# A nanobody against a Rhodococcus DUF3263 protein

A tryptophan, one of a closely spaced pair in a helical stretch, marks this site on a DUF3263 domain-containing protein from an unclassified Rhodococcus. The binder was a 119-residue nanobody (VHH). All structures were models, and effects on binding were computed from their interfaces, not measured.

Target, possibly a single domain of the protein: MLLKSDRAILDFALKWLPWGGGSDEDIMVGFGLSAVQFYSRLQAFLDSGARPQDLNETNVVELYRLCNSHLAQVRRLRK

Starting nanobody: QVKLQESGGGLVQPGGSLRLSCASSVPLSSLKAMGWYRQAPGKQRELVAGISGRDTTVYADSVKGRFTISRDDAKNTVFLQMNSLTTEDTAVYYCNALRRSGALIPQYWGQGTQVTVSS

Predicted starting complex, target first:
Amino acid sequence: MLLKSDRAILDFALKWLPWGGGSDEDIMVGFGLSAVQFYSRLQAFLDSGARPQDLNETNVVELYRLCNSHLAQVRRLRK
Amino acid sequence: QVKLQESGGGLVQPGGSLRLSCASSVPLSSLKAMGWYRQAPGKQRELVAGISGRDTTVYADSVKGRFTISRDDAKNTVFLQMNSLTTEDTAVYYCNALRRSGALIPQYWGQGTQVTVSS
């Protein structure tokens, strides 16, 4: 079962995936989430194994790479 | 609503060039991004080139150095110059625009223009 908020997060991520992800500002405006919160939630959704019909394995791989890139960048900047 | 009209597609020999145009019904400055996608038969639609309001451009690896995206704000038009075409570039090319509407950023699509690269 796909929650409405998970659907919206997935749709946003897929839309911006070819661009390297949406901006932190657009994420905050659209979801009220920091980048960390957004990508952590997207990663948790992917980890749940849920695969809506429009989510193929190529996109899953690329979405994981997107999450890892943005979450790893945050970890590198922490002190 | 944003309406997009593509033009400039056609048949061209390998090594040739085409210039695609996409006219927007709204000022380009009101858009967060515009770009060109393409879809070949049996393949997924892929981003070919994109431009954002900061003059930031992105290109698919397969077209870097051969394709150039540009914009003319006075004409509300985005262009894709396609040089050194190969048969692998054969596809329907779609114009795409992203515009913020409140909390959402809906997408708008043109009807597509066919590009065929064939001897």

Numbering is sequential along each chain and follows no antibody scheme. In the starting model, the binder's Ala33, Leu47 and Val58 covered the target's Pro18 and Trp19. CDR3 lay across the target's Lys15, Trp16 and Val29, while the binder's Lys32 and Arg100 formed salt bridges with the target's Asp26.

## 1. K32I, S52A, T56I and A103V

These replacements removed Lys32 in CDR1, a partner of the target's Asp26, and changed three peripheral residues. The binder's Ser52 had grazed the target's Trp19, Ala103 had grazed its Val29 and Gly30, and Thr56 had made no steady contact.

When all four were made, predicted binding went down sharply. The candidate could not be placed reliably, and the starting design was kept. Losing the salt bridge was a plausible cause, but it was not isolated.

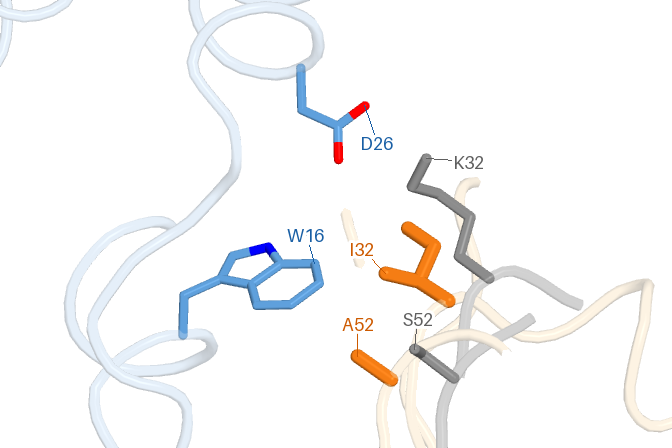
K32I and S52A with the target's Trp16 and Asp26; close-ups show old side chains in gray, new ones in orange and target residues in blue. The close-ups each come from a single predicted structure, whose polar contacts are dashed; some don't hold up in repeat predictions, and the text doesn't count them.

## 2. L98G

Leu98 in CDR3 rested against the target's Lys15 and Trp16. Should L98G be adopted, the prediction ran, the target would be held far more weakly. No dependable pose emerged, and leucine stayed. Glycine probably removed a useful hydrophobic surface and loosened the loop.

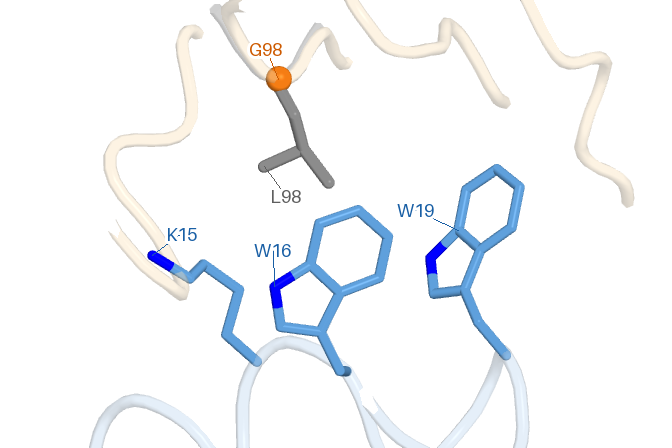
L98G laid onto the earlier pose, with the target's Lys15, Trp16 and Trp19.

## 3. I51F

Ile51 in CDR2 only skimmed the target's Trp19. With I51F, the modelled association seemed to improve greatly, and this candidate became the best design so far.

Phe51 was just as marginal a contact, but its surroundings changed. The binder's Lys32 now leaned on the target's Trp16, and framework Tyr37 hydrogen-bonded to the target's Trp19, which Val58 no longer covered. The larger ring may have acted indirectly, adjusting how the binding face was presented.

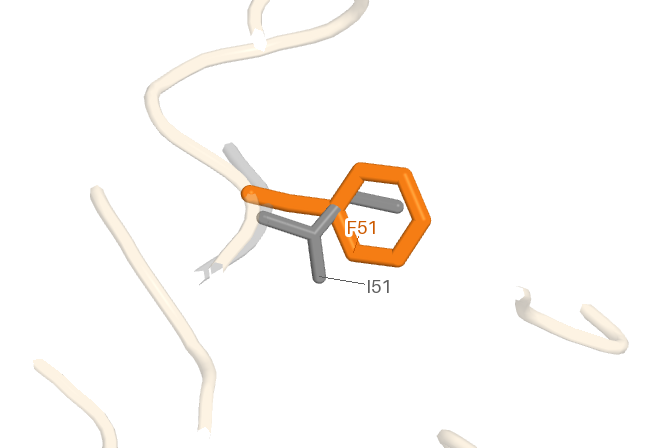
I51F, with no target residue close enough to be drawn.

## 4. I105M

Ile105 in CDR3 lay against the target's Trp16 and Asp26 and made a backbone hydrogen bond to its Lys15. Following I105M, the complex was predicted to be much less stable. It had no trustworthy pose, and isoleucine was retained. Branched isoleucine may have steadied the loop better than flexible methionine in this setting.

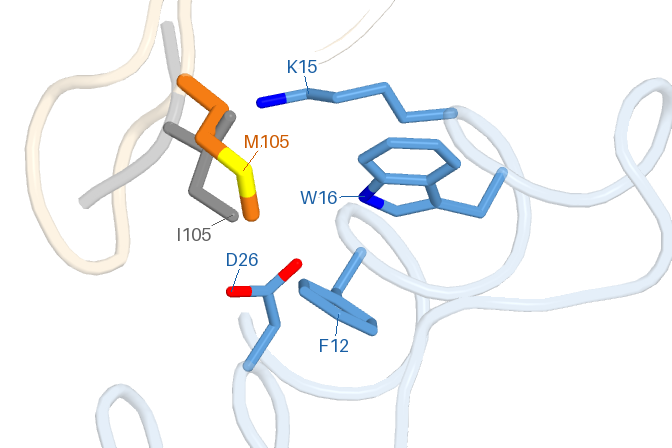
I105M with the target's Phe12, Lys15, Trp16 and Asp26.

## 5. A103V

Ala103 in CDR3 brushed the target's Val29 and Gly30. When A103V was made on its own, predicted binding went up, and valine joined Phe51 in the best design so far. Val103 reached the target's Leu3, suggesting that the extra methyl groups found a hydrophobic patch beyond alanine's reach.

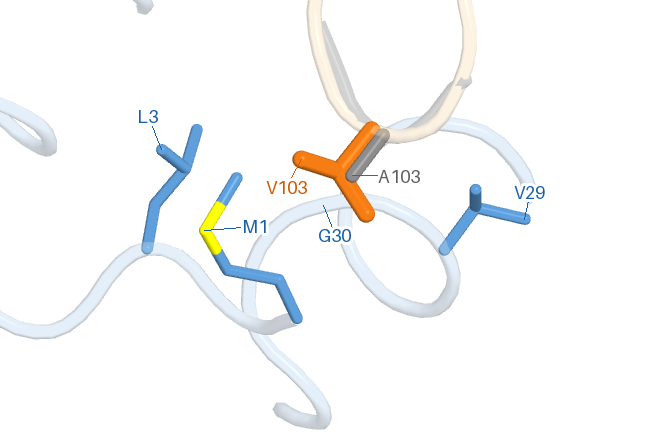
A103V with the target's Met1, Leu3, Val29 and Gly30.

## 6. I105M

This replacement was tried again, now alongside Val103. The binder's Ile105 still met the target's Lys15, Trp16 and Asp26. Were methionine adopted here, the target was expected to be held much more weakly. The placement was again uncertain, so Val103 had not been enough to accommodate it, and isoleucine remained.

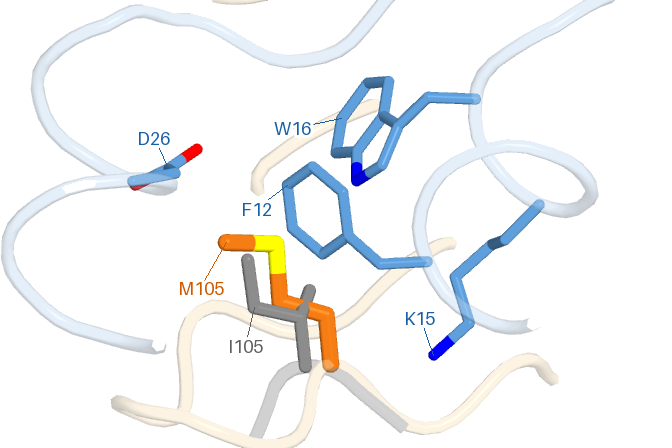
I105M with the target's Phe12, Lys15, Trp16 and Asp26.

## 7. G50T, S52L, L98F and L104F

In CDR2, Gly50 and Ser52 lay at the fringe of the target's Trp19. In CDR3, Leu98 covered the target's Lys15 and Trp16, and Leu104 met its Leu3.

With these four replacements, the modelled association seemed to deteriorate severely. The candidate lacked a credible pose and was dropped. Every new side chain was larger, so crowding was possible, though no single one could be blamed.

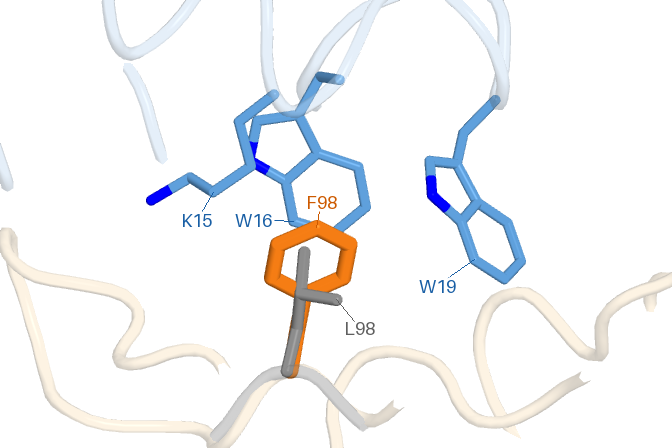
L98F laid onto the earlier pose, with the target's Lys15, Trp16 and Trp19.

## 8. K32R, L98K, S101V and L104E

The binder's Lys32 touched the target's Trp16 and paired with its Asp26. Leu98 met the target's Lys15 and Trp16, Leu104 met its Leu3, and Ser101 had no steady partner. Following these replacements, the computed complex was less stable, and none was kept.

The pose shifted. Arg32 lay against the target's Pro18 and paired with its Glu62, Lys98 moved to its Pro18 and Trp19, and neither Val101 nor Glu104 made steady contact. The binder's Tyr37 lost its hydrogen bond. Putting charges in place of two contacting leucines may have encouraged this poorer arrangement.

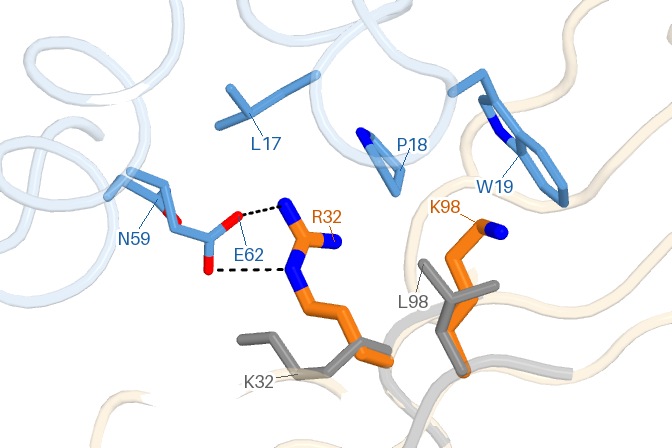
K32R and L98K, with the old binder laid onto the new pose, beside the target's Leu17, Pro18, Trp19, Asn59 and Glu62.

## 9. M34P

Met34 in CDR1 made only glancing contact with the target's Trp19. Once M34P was made, predicted binding fell steeply, with no reliable pose, and methionine stayed. Proline lacks a backbone NH and may have distorted the strand beside the binder's Lys32 and Ala33.

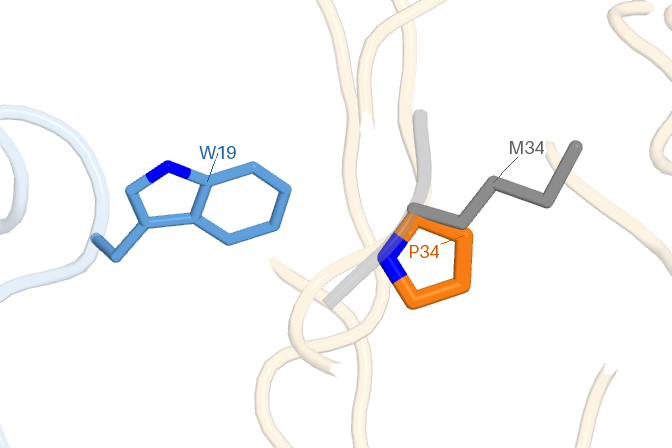
M34P laid onto the earlier pose, with the target's Trp19.

## 10. R100M

Arg100 in CDR3 formed a salt bridge with the target's Asp26 and lay along its Val29. Should R100M be adopted, the model indicated, the target would be held far more weakly. Arginine was kept.

Met100 touched the target's Phe12 and Asp26, and the binder's Val103 gained its Gly30 and Phe31. However, the salt bridge disappeared, and the binder's Ile105 and Gln107 lost packing contacts. New nonpolar contacts apparently could not make up for the charge pair.

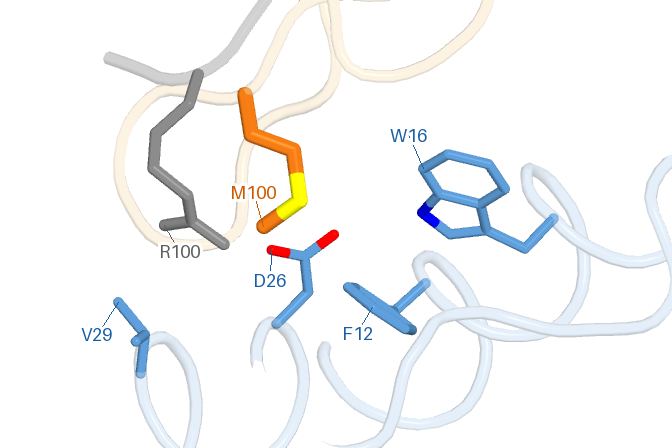
R100M with the target's Phe12, Trp16, Asp26 and Val29.

## 11. R100S

The same binder arginine, partner to the target's Asp26 and Val29, was replaced by a small polar residue. With R100S, the predicted association seemed to deteriorate badly. No convincing pose was found, and arginine again stayed. Together, the methionine and serine results suggested that this position needed both length and positive charge.

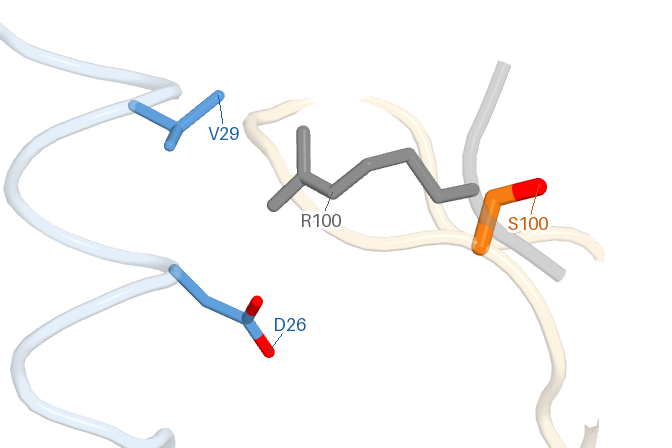
R100S with the target's Asp26 and Val29.

## 12. G50S

Gly50 in CDR2 just reached the target's Trp19. Following G50S, the complex was predicted to be far less stable, and it could not be modelled with confidence. Glycine was retained. Even a small side chain may have intruded on the tryptophan's space, which would also fit the earlier candidate containing Thr50.

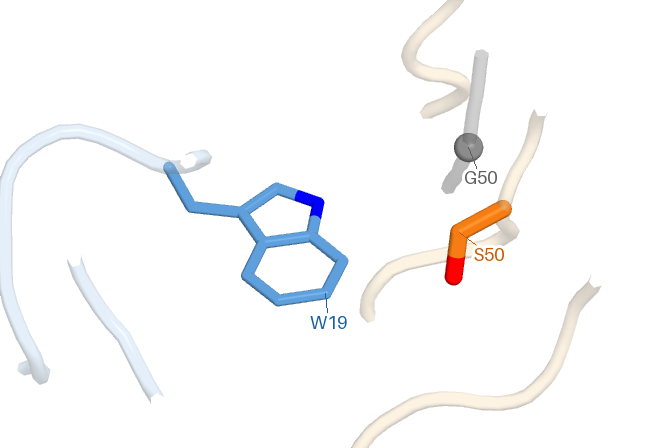
G50S with the target's Trp19.

## 13. V103I

Val103 in CDR3 rested on the target's Leu3. When V103I was made, predicted binding stayed about the same, so valine was carried forward. Ile103 touched the target's Leu2 as well as Leu3, and the binder's Gln44 gained a hydrogen bond to the target's Asn56. Valine may already have captured what this patch offered.

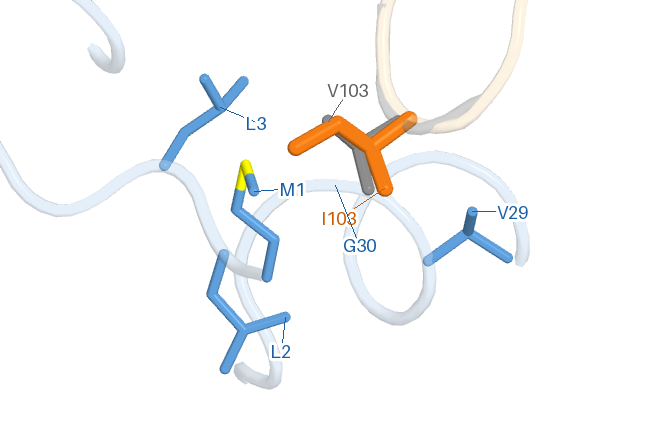
V103I with the target's Met1, Leu2, Leu3, Val29 and Gly30.

## 14. G102L

Gly102 in CDR3 passed lightly by the target's Val29. Were G102L adopted, the target was expected to be held much more weakly. The pose was unresolved, and glycine stayed. The loop may have needed glycine's backbone freedom to turn, or lacked room for leucine.

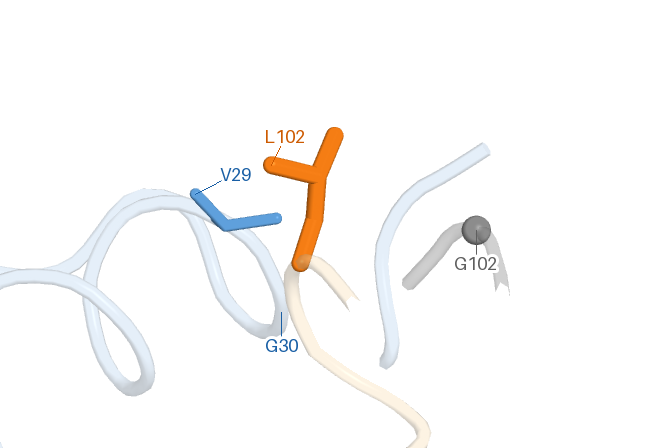
G102L laid onto the earlier pose, with the target's Val29 and Gly30.

## 15. M34R, S52K, I105M and P106E

The binder's Met34 and Ser52 grazed the target's Trp19, Ile105 engaged its Lys15, Trp16 and Asp26, and Pro106 had no steady contact. With these replacements, the modelled association seemed to improve, and all four entered the best design so far.

Lys52 lay against the target's Trp16 and Trp19 and hydrogen-bonded to the backbone of its Trp19 and Gly21. Lysine suits such a spot, with a carbon chain to cover rings and an amine to reach carbonyls. Met105 kept isoleucine's contacts and added the target's Phe12, while Arg34 and Glu106 stayed marginal. The binder's Lys32 also settled more closely against the target's Asp26, and Tyr37 met its Pro18.

No single replacement could take the credit. Since I105M alone had twice fared poorly, its companions probably made it acceptable, perhaps because losing Pro106 relaxed the loop.

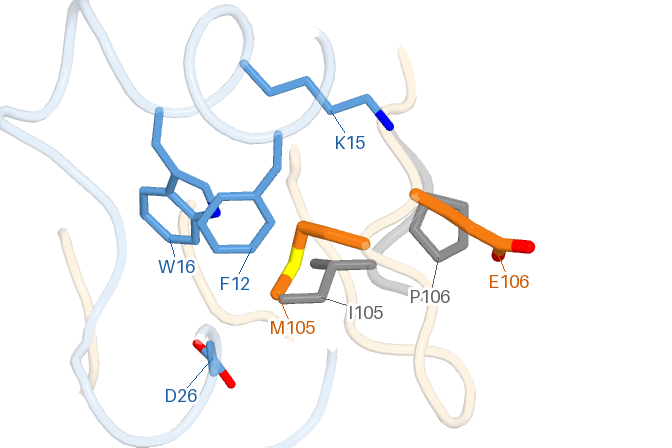
I105M and P106E with the target's Phe12, Lys15, Trp16 and Asp26.

## 16. A33G

Ala33 in CDR1 nestled against the target's Trp16 and Trp19. Following A33G, the computed complex was less stable, and alanine was kept. Gly33 hardly reached either ring, although the binder's Leu98 gained contact with the target's Trp19. The methyl group had probably filled a small space by the tryptophans.

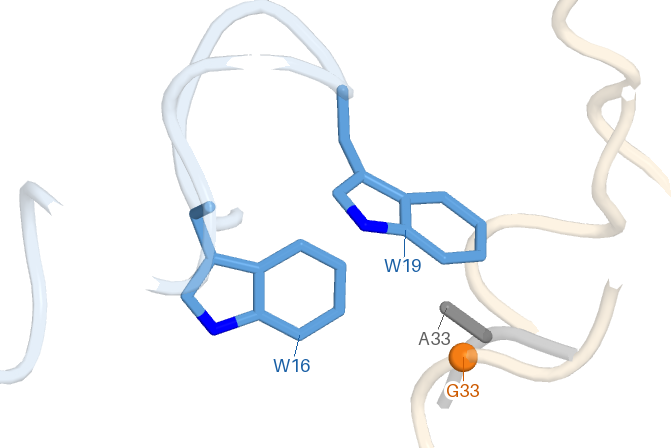
A33G with the target's Trp16 and Trp19.

## 17. K32G

The binder's Lys32 lay against the target's Trp16 and Asp26, forming a salt bridge with the latter. When K32G was made, predicted binding went down, and lysine was retained. Gly32 only skimmed those residues, and the binder's Met105 and Gln107 also lost contacts. Lysine had apparently supplied both a countercharge and cover for the ring.

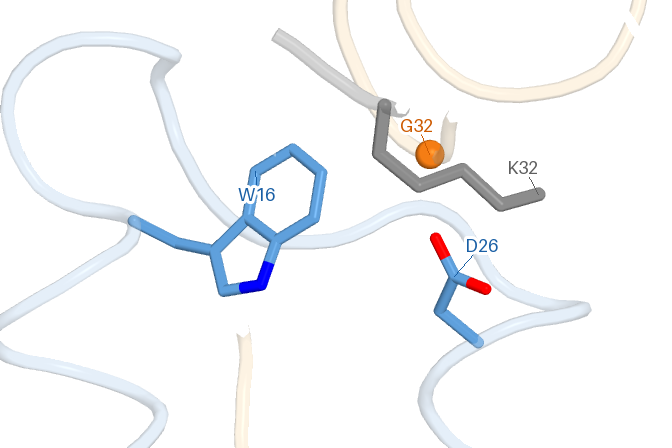
K32G with the target's Trp16 and Asp26.

## The resulting design

Candidate 15 was the best overall, carrying M34R, I51F, S52K, A103V, I105M and P106E. It had a confidently modelled interface and far better predicted binding than the start.

Final nanobody: QVKLQESGGGLVQPGGSLRLSCASSVPLSSLKARGWYRQAPGKQRELVAGFKGRDTTVYADSVKGRFTISRDDAKNTVFLQMNSLTTEDTAVYYCNALRRSGVLMEQYWGQGTQVTVSS

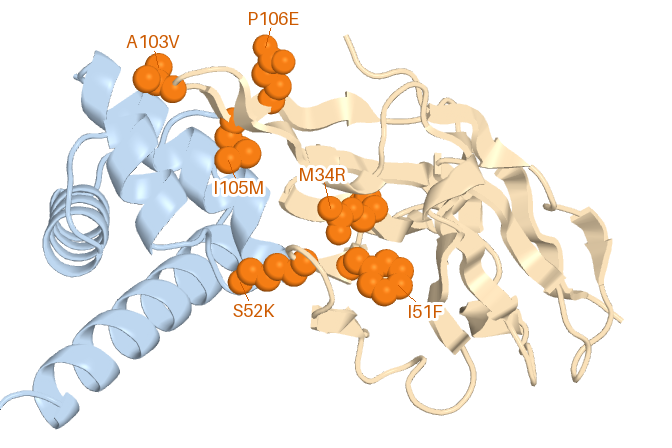
The whole final complex, with the target in pale blue, the binder in pale orange and side chains that differ from the start as orange spheres.

## What this target wants

The predictions favored close cover for the target's Trp16, Pro18 and Trp19. On the binder, that meant a small methyl group at 33, leucine at 98, and framework Tyr37 and Leu47. They also favored long, positively charged side chains at the target's Asp26, supplied by Lys32 and Arg100. Lys52 and Met105 extended the interface, but were supported only as a set with Arg34 and Glu106.

At the margins, the models preferred phenylalanine at binder position 51 and valine or isoleucine at 103, although neither position was a main contact in the final complex. They argued against removing the charge at 32 or 100, putting glycine at 33 or 98, placing proline at 34, enlarging Gly50 or Gly102, and introducing Met105 by itself.